# Shaping a small binder for the flavin reductase RutF

The binder covers a surface of RutF where a short helix, mixing nonpolar and charged side chains, lies beside several strands and loops. This target is an NADH-FMN oxidoreductase of the flavin reductase (DIM6/NTAB) family from Coriobacteriales, possibly one domain of the full protein.

Target sequence: MAFHEVDAHELTLRPFDAFDRGWALLAAGDDAASNCMTISWGGLGTLWNKPVATAYVRQSRYTKQFLDGSDTFSVNLFDGTERPALGVLGKVSGRDGDKLAKTDLTQSLVDGTPVIDQARVILVCRKAYVGPLAPEGICDPEVEPRNYSGADAGNYHTMYVGYVEHVLVAD

The starting binder has 77 residues, forming three helices and a loop-like tail.

Starting binder: SYEEFLRLMVEWFVSSPEDLALLEELFAELRALKASGEASKAEIREMEDKIKQTINKAMERAEANGVDFNPEDFGDQ

Predicted complex (target, then binder):
Amino acid sequence: MAFHEVDAHELTLRPFDAFDRGWALLAAGDDAASNCMTISWGGLGTLWNKPVATAYVRQSRYTKQFLDGSDTFSVNLFDGTERPALGVLGKVSGRDGDKLAKTDLTQSLVDGTPVIDQARVILVCRKAYVGPLAPEGICDPEVEPRNYSGADAGNYHTMYVGYVEHVLVAD
Amino acid sequence: SYEEFLRLMVEWFVSSPEDLALLEELFAELRALKASGEASKAEIREMEDKIKQTINKAMERAEANGVDFNPEDFGDQ
Repeated sequence: MAFHEVDAHELTLRPFDAFDRGWALLAAGDDAASNCMTISWGGLGTLWNKPVATAYVRQSRYTKQFLDGSDTFSVNLFDGTERPALGVLGKVSGRDGDKLAKTDLTQSLVDGTPVIDQARVILVCRKAYVGPLAPEGICDPEVEPRNYSGADAGNYHTMYVGYVEHVLVAD
Repeated sequence: SYEEFLRLMVEWFVSSPEDLALLEELFAELRALKASGEASKAEIREMEDKIKQTINKAMERAEANGVDFNPEDFGDQ
């Protein structure tokens, strides 16, 4: 799909709907090896006087190694399109091969960063901060039992904050 | 194959018996179209798009009926 670039301060969207209801694909890696995962948690804001995007990834996720091994990542927003396909992509592991190859979704590179061509808004980000959502920082007593218990005991998320270097909007 | 991907979408995100019955009919129609040997790539694509649209609506109905689809509950990505 063709895109045009906008200044981050020109971007308009409804951020809670964009992530929680529309979902996104978080992608990282390079032309040799890449992976993506479906997310509904994320954020946009300003940190250290620059536009940032924030993503959260469980320690166990296959995609985490691509995020950790790369200087950049992309957040690919769909405005609620492709929800069932994003659902399947979220349930299938990239460990078993190229999961995009079974879909009508395709990948390109923007300045060496994987992006998803069918997205409606693409945020190309350079990592600025990586840190755990440490249990010591969790103030809401409902979070641990809801998110980090049972099969997920100890499986906390890592926060990735990236400076937004490109905002690409579908034509 | 792309049909296998569509079937995964149905398996994981469609629950209404009415929607499942409709999708079963559409998949049967797709198989018949492919088996005829006379369908163009565009005709097959149109049928696949129809199935995809039907799945999208079925997922919306499931959510409206209180099913909560949460990517954080999905498996290893």

All structures and outcomes here are computed predictions, and real binding may differ. Each candidate is compared with the parent sequence, the best design up to that point. Swapped residues belong to the binder, and the residues they touch belong to the target.

## The Asp104 edge, the Pro84 patch and the tail

Does predicted binding survive Tyr2 to Lys and Glu48 to Arg intact? Tyr2, in the first helix, rests on Asp104 and hydrogen-bonds to it. Glu48, in the third, has no steady partner.

Result: Yes, and it improves, so this becomes the parent sequence. Lys2 still touches Asp104, and Arg48 forms a salt bridge with it. Added positive charge probably suits this acidic spot, though neither swap is tested alone.

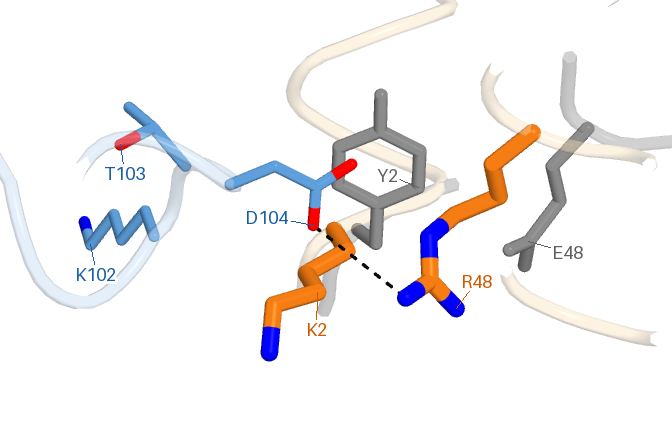
Tyr2 to Lys and Glu48 to Arg near target Lys102, Thr103 and Asp104, with old side chains gray, new ones orange and target residues blue. The close-ups each come from a single predicted structure, whose polar contacts are dashed; a bond that most other predictions lack is treated as absent in the text.

Judge the candidate with Asp49 to Ser and Ile55 to Ser, both in the third helix: does predicted binding drop? Asp49 sits near the like-charged Asp104, and Ile55 leans on Pro84.

Result: Yes, it drops. Ser49 has no lasting contact, while Ser55 still reaches Pro84. A small polar group may cover the proline ring too poorly for any relief of repulsion to compensate.

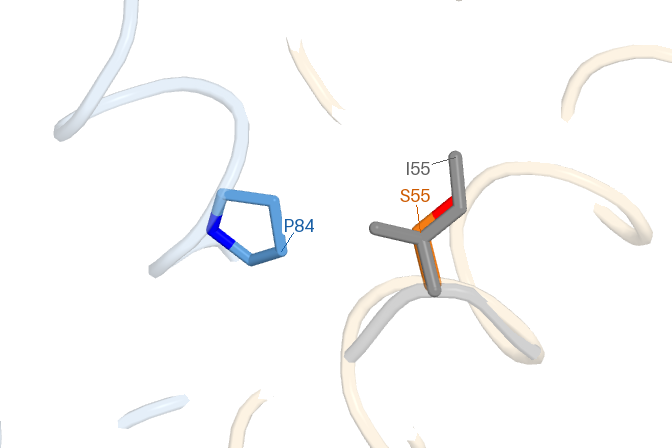
Ile55 to Ser beside target Pro84.

True or false: Pro71 to Val, Glu72 to Lys and Phe74 to Leu strengthen predicted binding. In the tail, Pro71 lies against Trp23, Thr38, Ile39 and Ser40. Glu72 touches Trp41 and hydrogen-bonds to His157, and Phe74 meets Trp23, Gly87, Gly90 and Lys91.

Result: False; modelled binding gets weaker. Val71 keeps only Ser40, Leu74 only Trp23, and Lys72 nothing steady. The tail seems to depend on close fit.

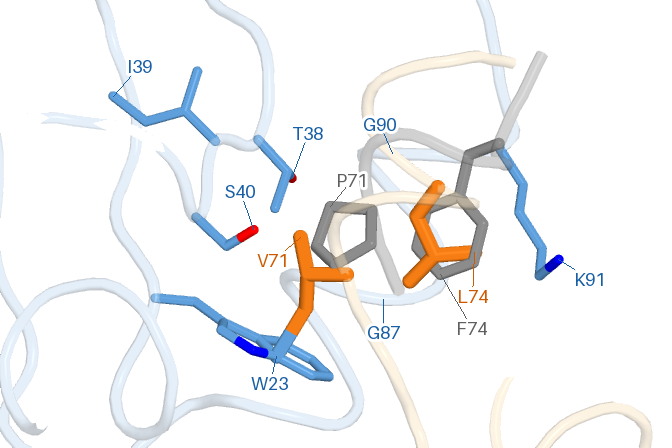
Phe74 to Leu and Pro71 to Val with target Trp23, Thr38, Ile39, Ser40, Gly87, Gly90 and Lys91.

Is predicted binding preserved with Phe5 to Ser and Lys52 to Val? Phe5, in the first helix, covers Ala85, Val88, Leu89, Lys102 and Thr103. Lys52, in the third, forms a salt bridge with Glu82.

Result: Yes, and it improves, so both swaps are kept. Ser5 hydrogen-bonds to the Lys102 backbone, and Val52 settles on Pro84. The binder's Gln53 and Asn56 gain hydrogen bonds to the backbone of target Thr81 and Gly80, suggesting that smaller side chains let the helices reseat.

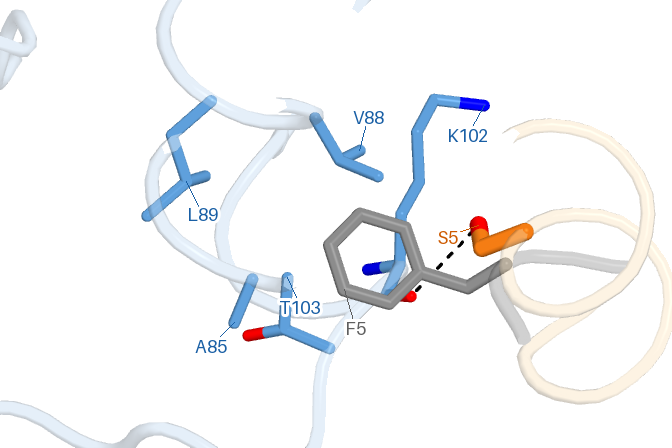
Phe5 to Ser among target Ala85, Val88, Leu89, Lys102 and Thr103.

## The third helix and the tip of the tail

Consider Arg48 to Asn with Asp76 to Pro: does predicted binding fall? Arg48 pairs with Asp104, while Asp76 in the tail touches Ser93 and pairs with Arg95.

Result: Yes, sharply. Asn48 has no stable partner, and Pro76 only grazes Arg61. Losing both salt bridges is a likely cause, and proline may also constrain the tail.

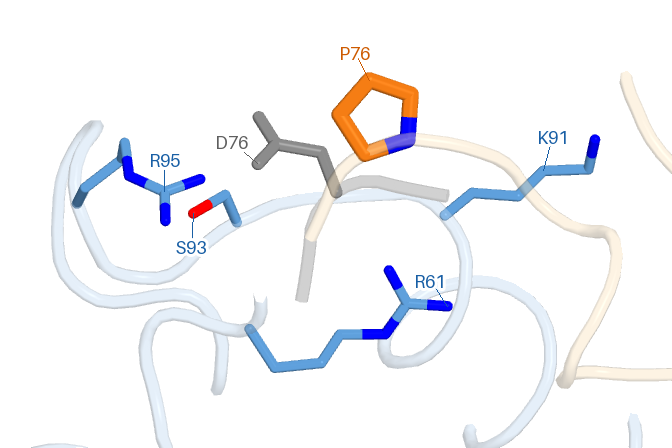
Asp76 to Pro near target Arg61, Lys91, Ser93 and Arg95.

True or false: Ile55 to Thr and Glu63 to Asp tighten predicted binding. Along the third helix, Ile55 contacts Pro84 and Glu63 forms a salt bridge with Arg83.

Result: False; it becomes far weaker, and the model cannot place the binder reliably. With no new contacts to read, one can only suspect the hydroxyl beside Pro84, the shorter reach toward Arg83, or both.

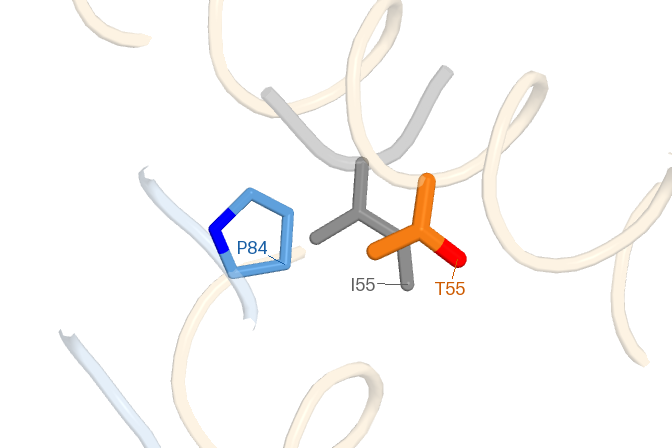
Ile55 to Thr next to target Pro84.

Does predicted binding withstand Glu38 to Gly and Arg48 to Glu? Glu38, in a connecting loop, has no regular target contact, and Arg48 pairs with Asp104.

Result: No, it weakens. Neither new residue holds the target, and the binder's Val52 leaves Pro84. An acid cannot replace arginine's salt bridge to Asp104, which may explain the decline, though glycine could also loosen the loop.

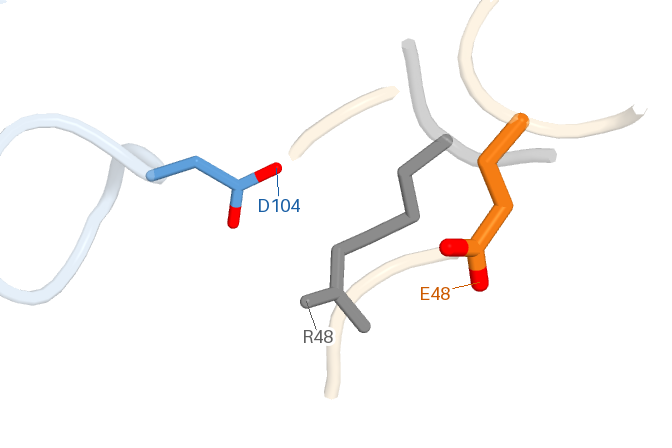
Arg48 to Glu with target Asp104.

Judge Glu63 to Asp with Gly75 to Glu: does predicted binding drop? Glu63 pairs with Arg83, and the backbone of Gly75 in the tail hydrogen-bonds to Arg61.

Result: No, it holds about steady, and the parent sequence stays. Asp63 keeps the salt bridge, while Glu75 brushes Arg61, Gly90 and Lys91. The shorter acid works here, pointing toward Thr55 as the likelier problem in the earlier pair.

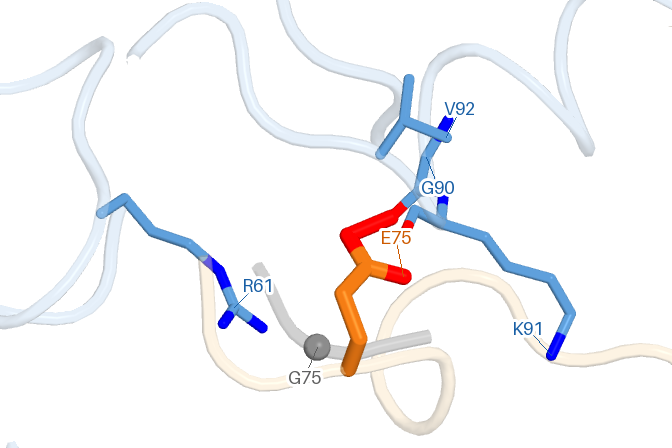
Gly75 to Glu beside target Arg61, Gly90, Lys91 and Val92.

True or false: Asn56 to Arg, Met59 to Val and Gly75 to Pro raise predicted affinity. Asn56 touches Pro84 and hydrogen-bonds to the Gly80 backbone. Met59 spans Trp23, Arg83 and Pro84, and Gly75 bonds to Arg61.

Result: False; it falls steeply, and no dependable binding position emerges. Arg56 might repel Arg83, valine lacks methionine's reach, and proline restricts the backbone, but these effects cannot be separated.

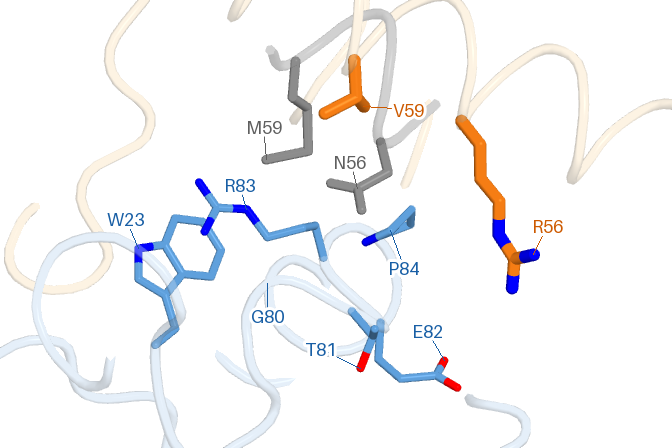
Asn56 to Arg and Met59 to Val with target Trp23 and Gly80 through Pro84.

## The tail beside Trp23 and Trp41

Does predicted binding survive Pro71 to Arg and Glu72 to Asp? Pro71 nestles against Trp23, Thr38 and Ser40. Glu72 touches Trp41 and hydrogen-bonds to His157 and, through its backbone, Arg61.

Result: No, it weakens greatly. Neither replacement keeps a steady contact, and the binder's Phe74 loses Gly87 and Lys91. Charge alone may be insufficient at position 72, and arginine is a poor match for proline's compact ring.

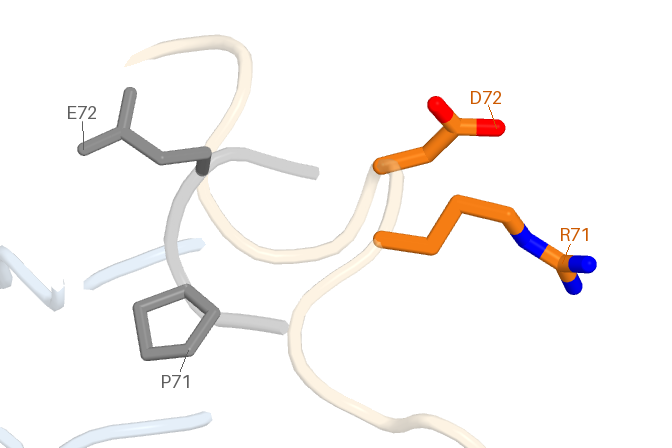
Glu72 to Asp and Pro71 to Arg, with the old binder laid onto the new pose and no target residue near enough to draw.

Take Met9 to Val with Pro71 to Tyr: does predicted binding decline? Met9, in the first helix, covers Pro84, Ala85 and Val88, while Pro71 meets Trp23, Thr38 and Ser40.

Result: Yes, by a wide margin. Val9 loses Ala85, and Tyr71 retains only Trp23. A third replacement thus fails to reproduce proline's contacts, although the shorter residue at position 9 may also matter.

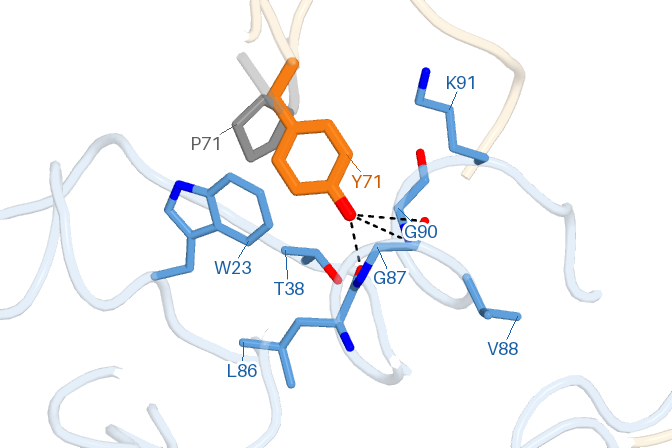
Pro71 to Tyr near target Trp23, Thr38, Leu86, Gly87, Val88, Gly90 and Lys91.

## Around the target helix and its neighbouring loops

True or false: Trp12 to Phe and Gln53 to Arg strengthen predicted binding. Trp12, in the first helix, rests on Val88 and Lys91. Gln53 hydrogen-bonds to the Thr81 backbone.

Result: False; it gets weaker. Phe12 keeps both partners and adds Val92, but Arg53 finds none. The binder's Ser5 and Val52 also lose packing on Lys102 and Pro84, so the helices may sit less well.

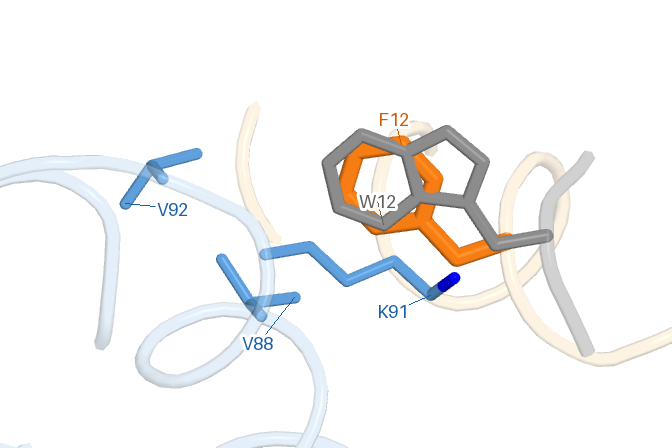
Trp12 to Phe against target Val88, Lys91 and Val92.

Does predicted binding stay intact with Trp12 to Met, Ile55 to Val and Asp68 to His? Trp12 contacts Val88 and Lys91, Ile55 contacts Pro84, and Asp68 in the tail has no steady partner.

Result: Yes, and it improves, giving a new parent sequence. Met12 lies against Gly87 and Lys91, Val55 keeps Pro84, and His68 stays free. The binder's Phe13 now reaches target Trp23. Flexible methionine may let the first helix settle, while valine keeps position 55 nonpolar, but the credit cannot be divided.

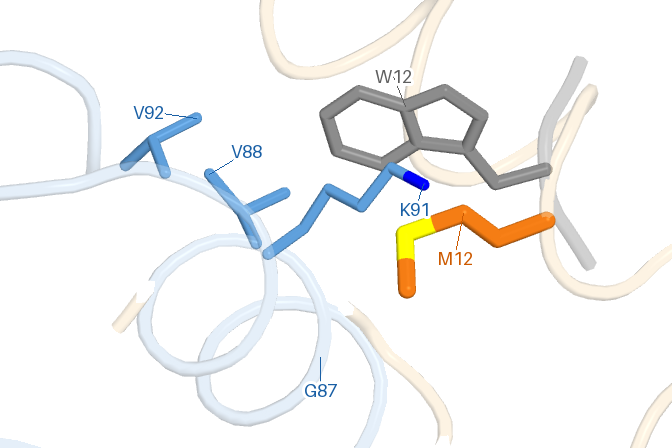
Trp12 to Met with target Gly87, Val88, Lys91 and Val92.

Judge Phe27 to Leu, Gln53 to Glu and Asn56 to Tyr: does predicted binding drop? Phe27, in the second helix, and Gln53 now both lack steady target contacts. Asn56 touches Pro84.

Result: No, it is essentially unchanged, and the swaps are not kept. Leu27 and Glu53 remain free, while Tyr56 packs against Arg83 and Pro84 and hydrogen-bonds to the Gly80 backbone. Small losses elsewhere, including binder Met9 leaving Ala85, may offset that gain.

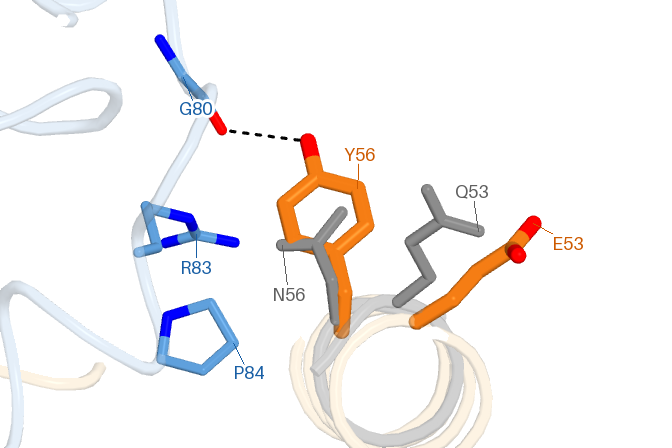
Asn56 to Tyr and Gln53 to Glu near target Gly80, Arg83 and Pro84.

True or false: Leu8 to Phe, Phe69 to Tyr and Phe74 to Ser improve predicted binding. Leu8 touches Val88 and Lys91, and Phe69 touches Trp23. Phe74 covers Trp23, Gly87 and Gly90, with a backbone hydrogen bond to Lys91.

Result: False; it is far weaker, and the binder's placement becomes uncertain. Losing the ring at position 74 is a plausible cause, since glycines leave room for a broad side chain, but the other swaps may contribute.

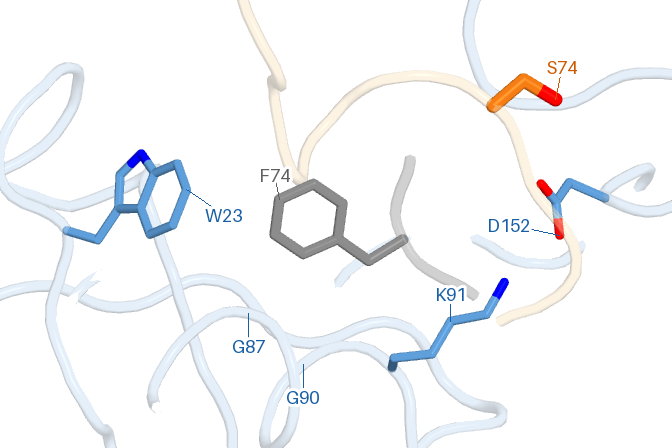
Phe74 to Ser, laid onto the earlier design's pose, with target Trp23, Gly87, Gly90, Lys91 and Asp152.

Does predicted binding survive Gln53 to Glu, Glu60 to Leu and Asp73 to Glu? Glu60, in the third helix, only skims Arg83, and the other two have no steady partners.

Result: Yes, and it improves, so all three are carried forward. Leu60 still skims Arg83, and Glu53 and Glu73 remain free. The contacts do not explain this gain.

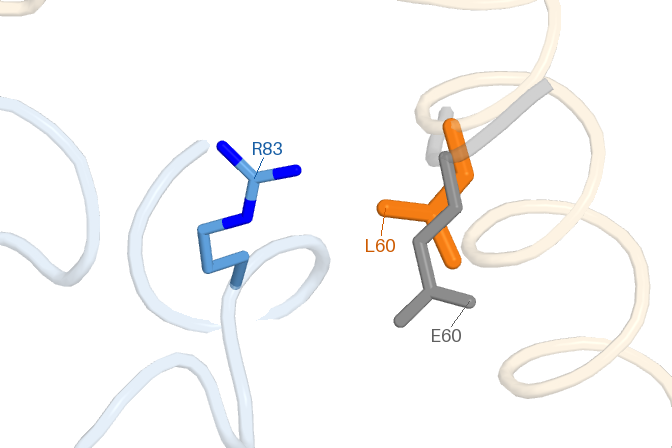
Glu60 to Leu beside target Arg83.

Weigh Leu8 to Met, Phe13 to Tyr and Glu72 to Met: does predicted binding drop? Leu8 meets Val88 and Lys91, and Phe13 meets Trp23 and Gly87. Glu72 lies against Trp41, hydrogen-bonds to His157 and now forms a salt bridge with Arg61.

Result: Yes, heavily. Met8 adds Val92, Tyr13 shifts to Pro84, and Met72 touches Ile39 and Trp41 without the polar bonds. Losing those bonds and contacts around Trp23 probably outweighs the new packing.

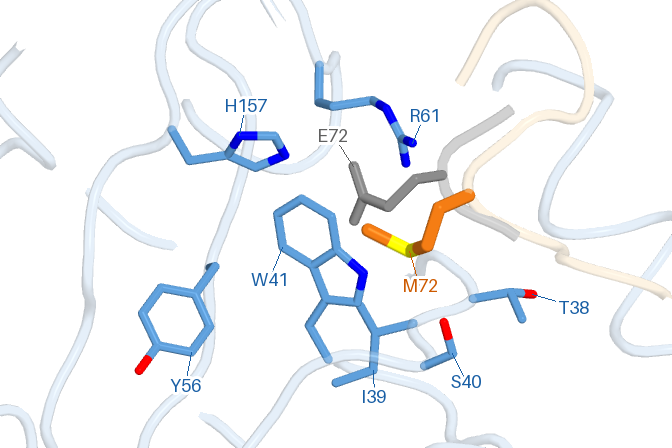
Glu72 to Met among target Thr38, Ile39, Ser40, Trp41, Tyr56, Arg61 and His157.

## The whole interface

The best design is the candidate that adds Glu53, Leu60 and Glu73 to the previously kept Lys2, Ser5, Met12, Arg48, Val52, Val55 and His68. It is predicted to bind far better than the starting binder, with a confidently modelled interface.

Final binder: SKEESLRLMVEMFVSSPEDLALLEELFAELRALKASGEASKAEIREMRDKIVETVNKAMLRAEANGVHFNPEEFGDQ

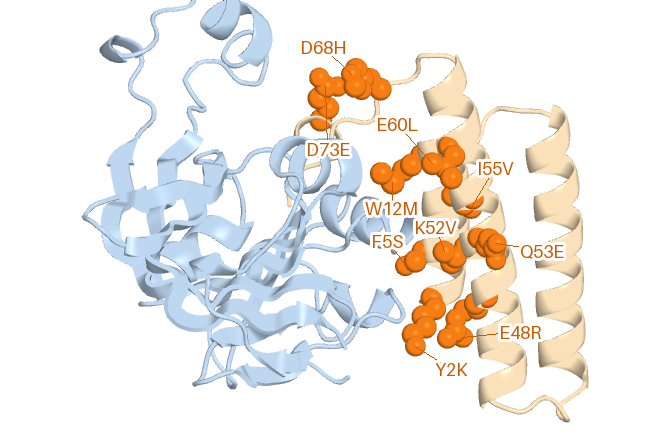
The final complex, with the target pale blue, the binder pale orange and side chains that differ from the start as orange spheres.

The predictions favor nonpolar cover over the target helix from Pro84 to Lys91, supplied by binder Leu8, Met9, Met12, Val52, Val55 and Met59. Bulk is not always needed, as Ser5 bonding to the Lys102 backbone shows. They also favor complementary charges at the edges: binder Lys2, Arg45 and Arg48 around target Asp104, and an acid at position 63 facing Arg83.

In the tail, they favor compact Pro71 and aromatic Phe69 and Phe74 around target Trp23, joined by Phe13 from the first helix. Glu72 offers both the length and the charge to engage Trp41, Arg61 and His157, while Gln77 hydrogen-bonds to the backbone of target Thr38 and Thr63.

Since every candidate combines swaps, the warnings are inferences. The predictions argue against polar side chains at position 55, giving up the positive charge at 48, proline at 75 or 76, and replacing Pro71, Glu72 or Phe74.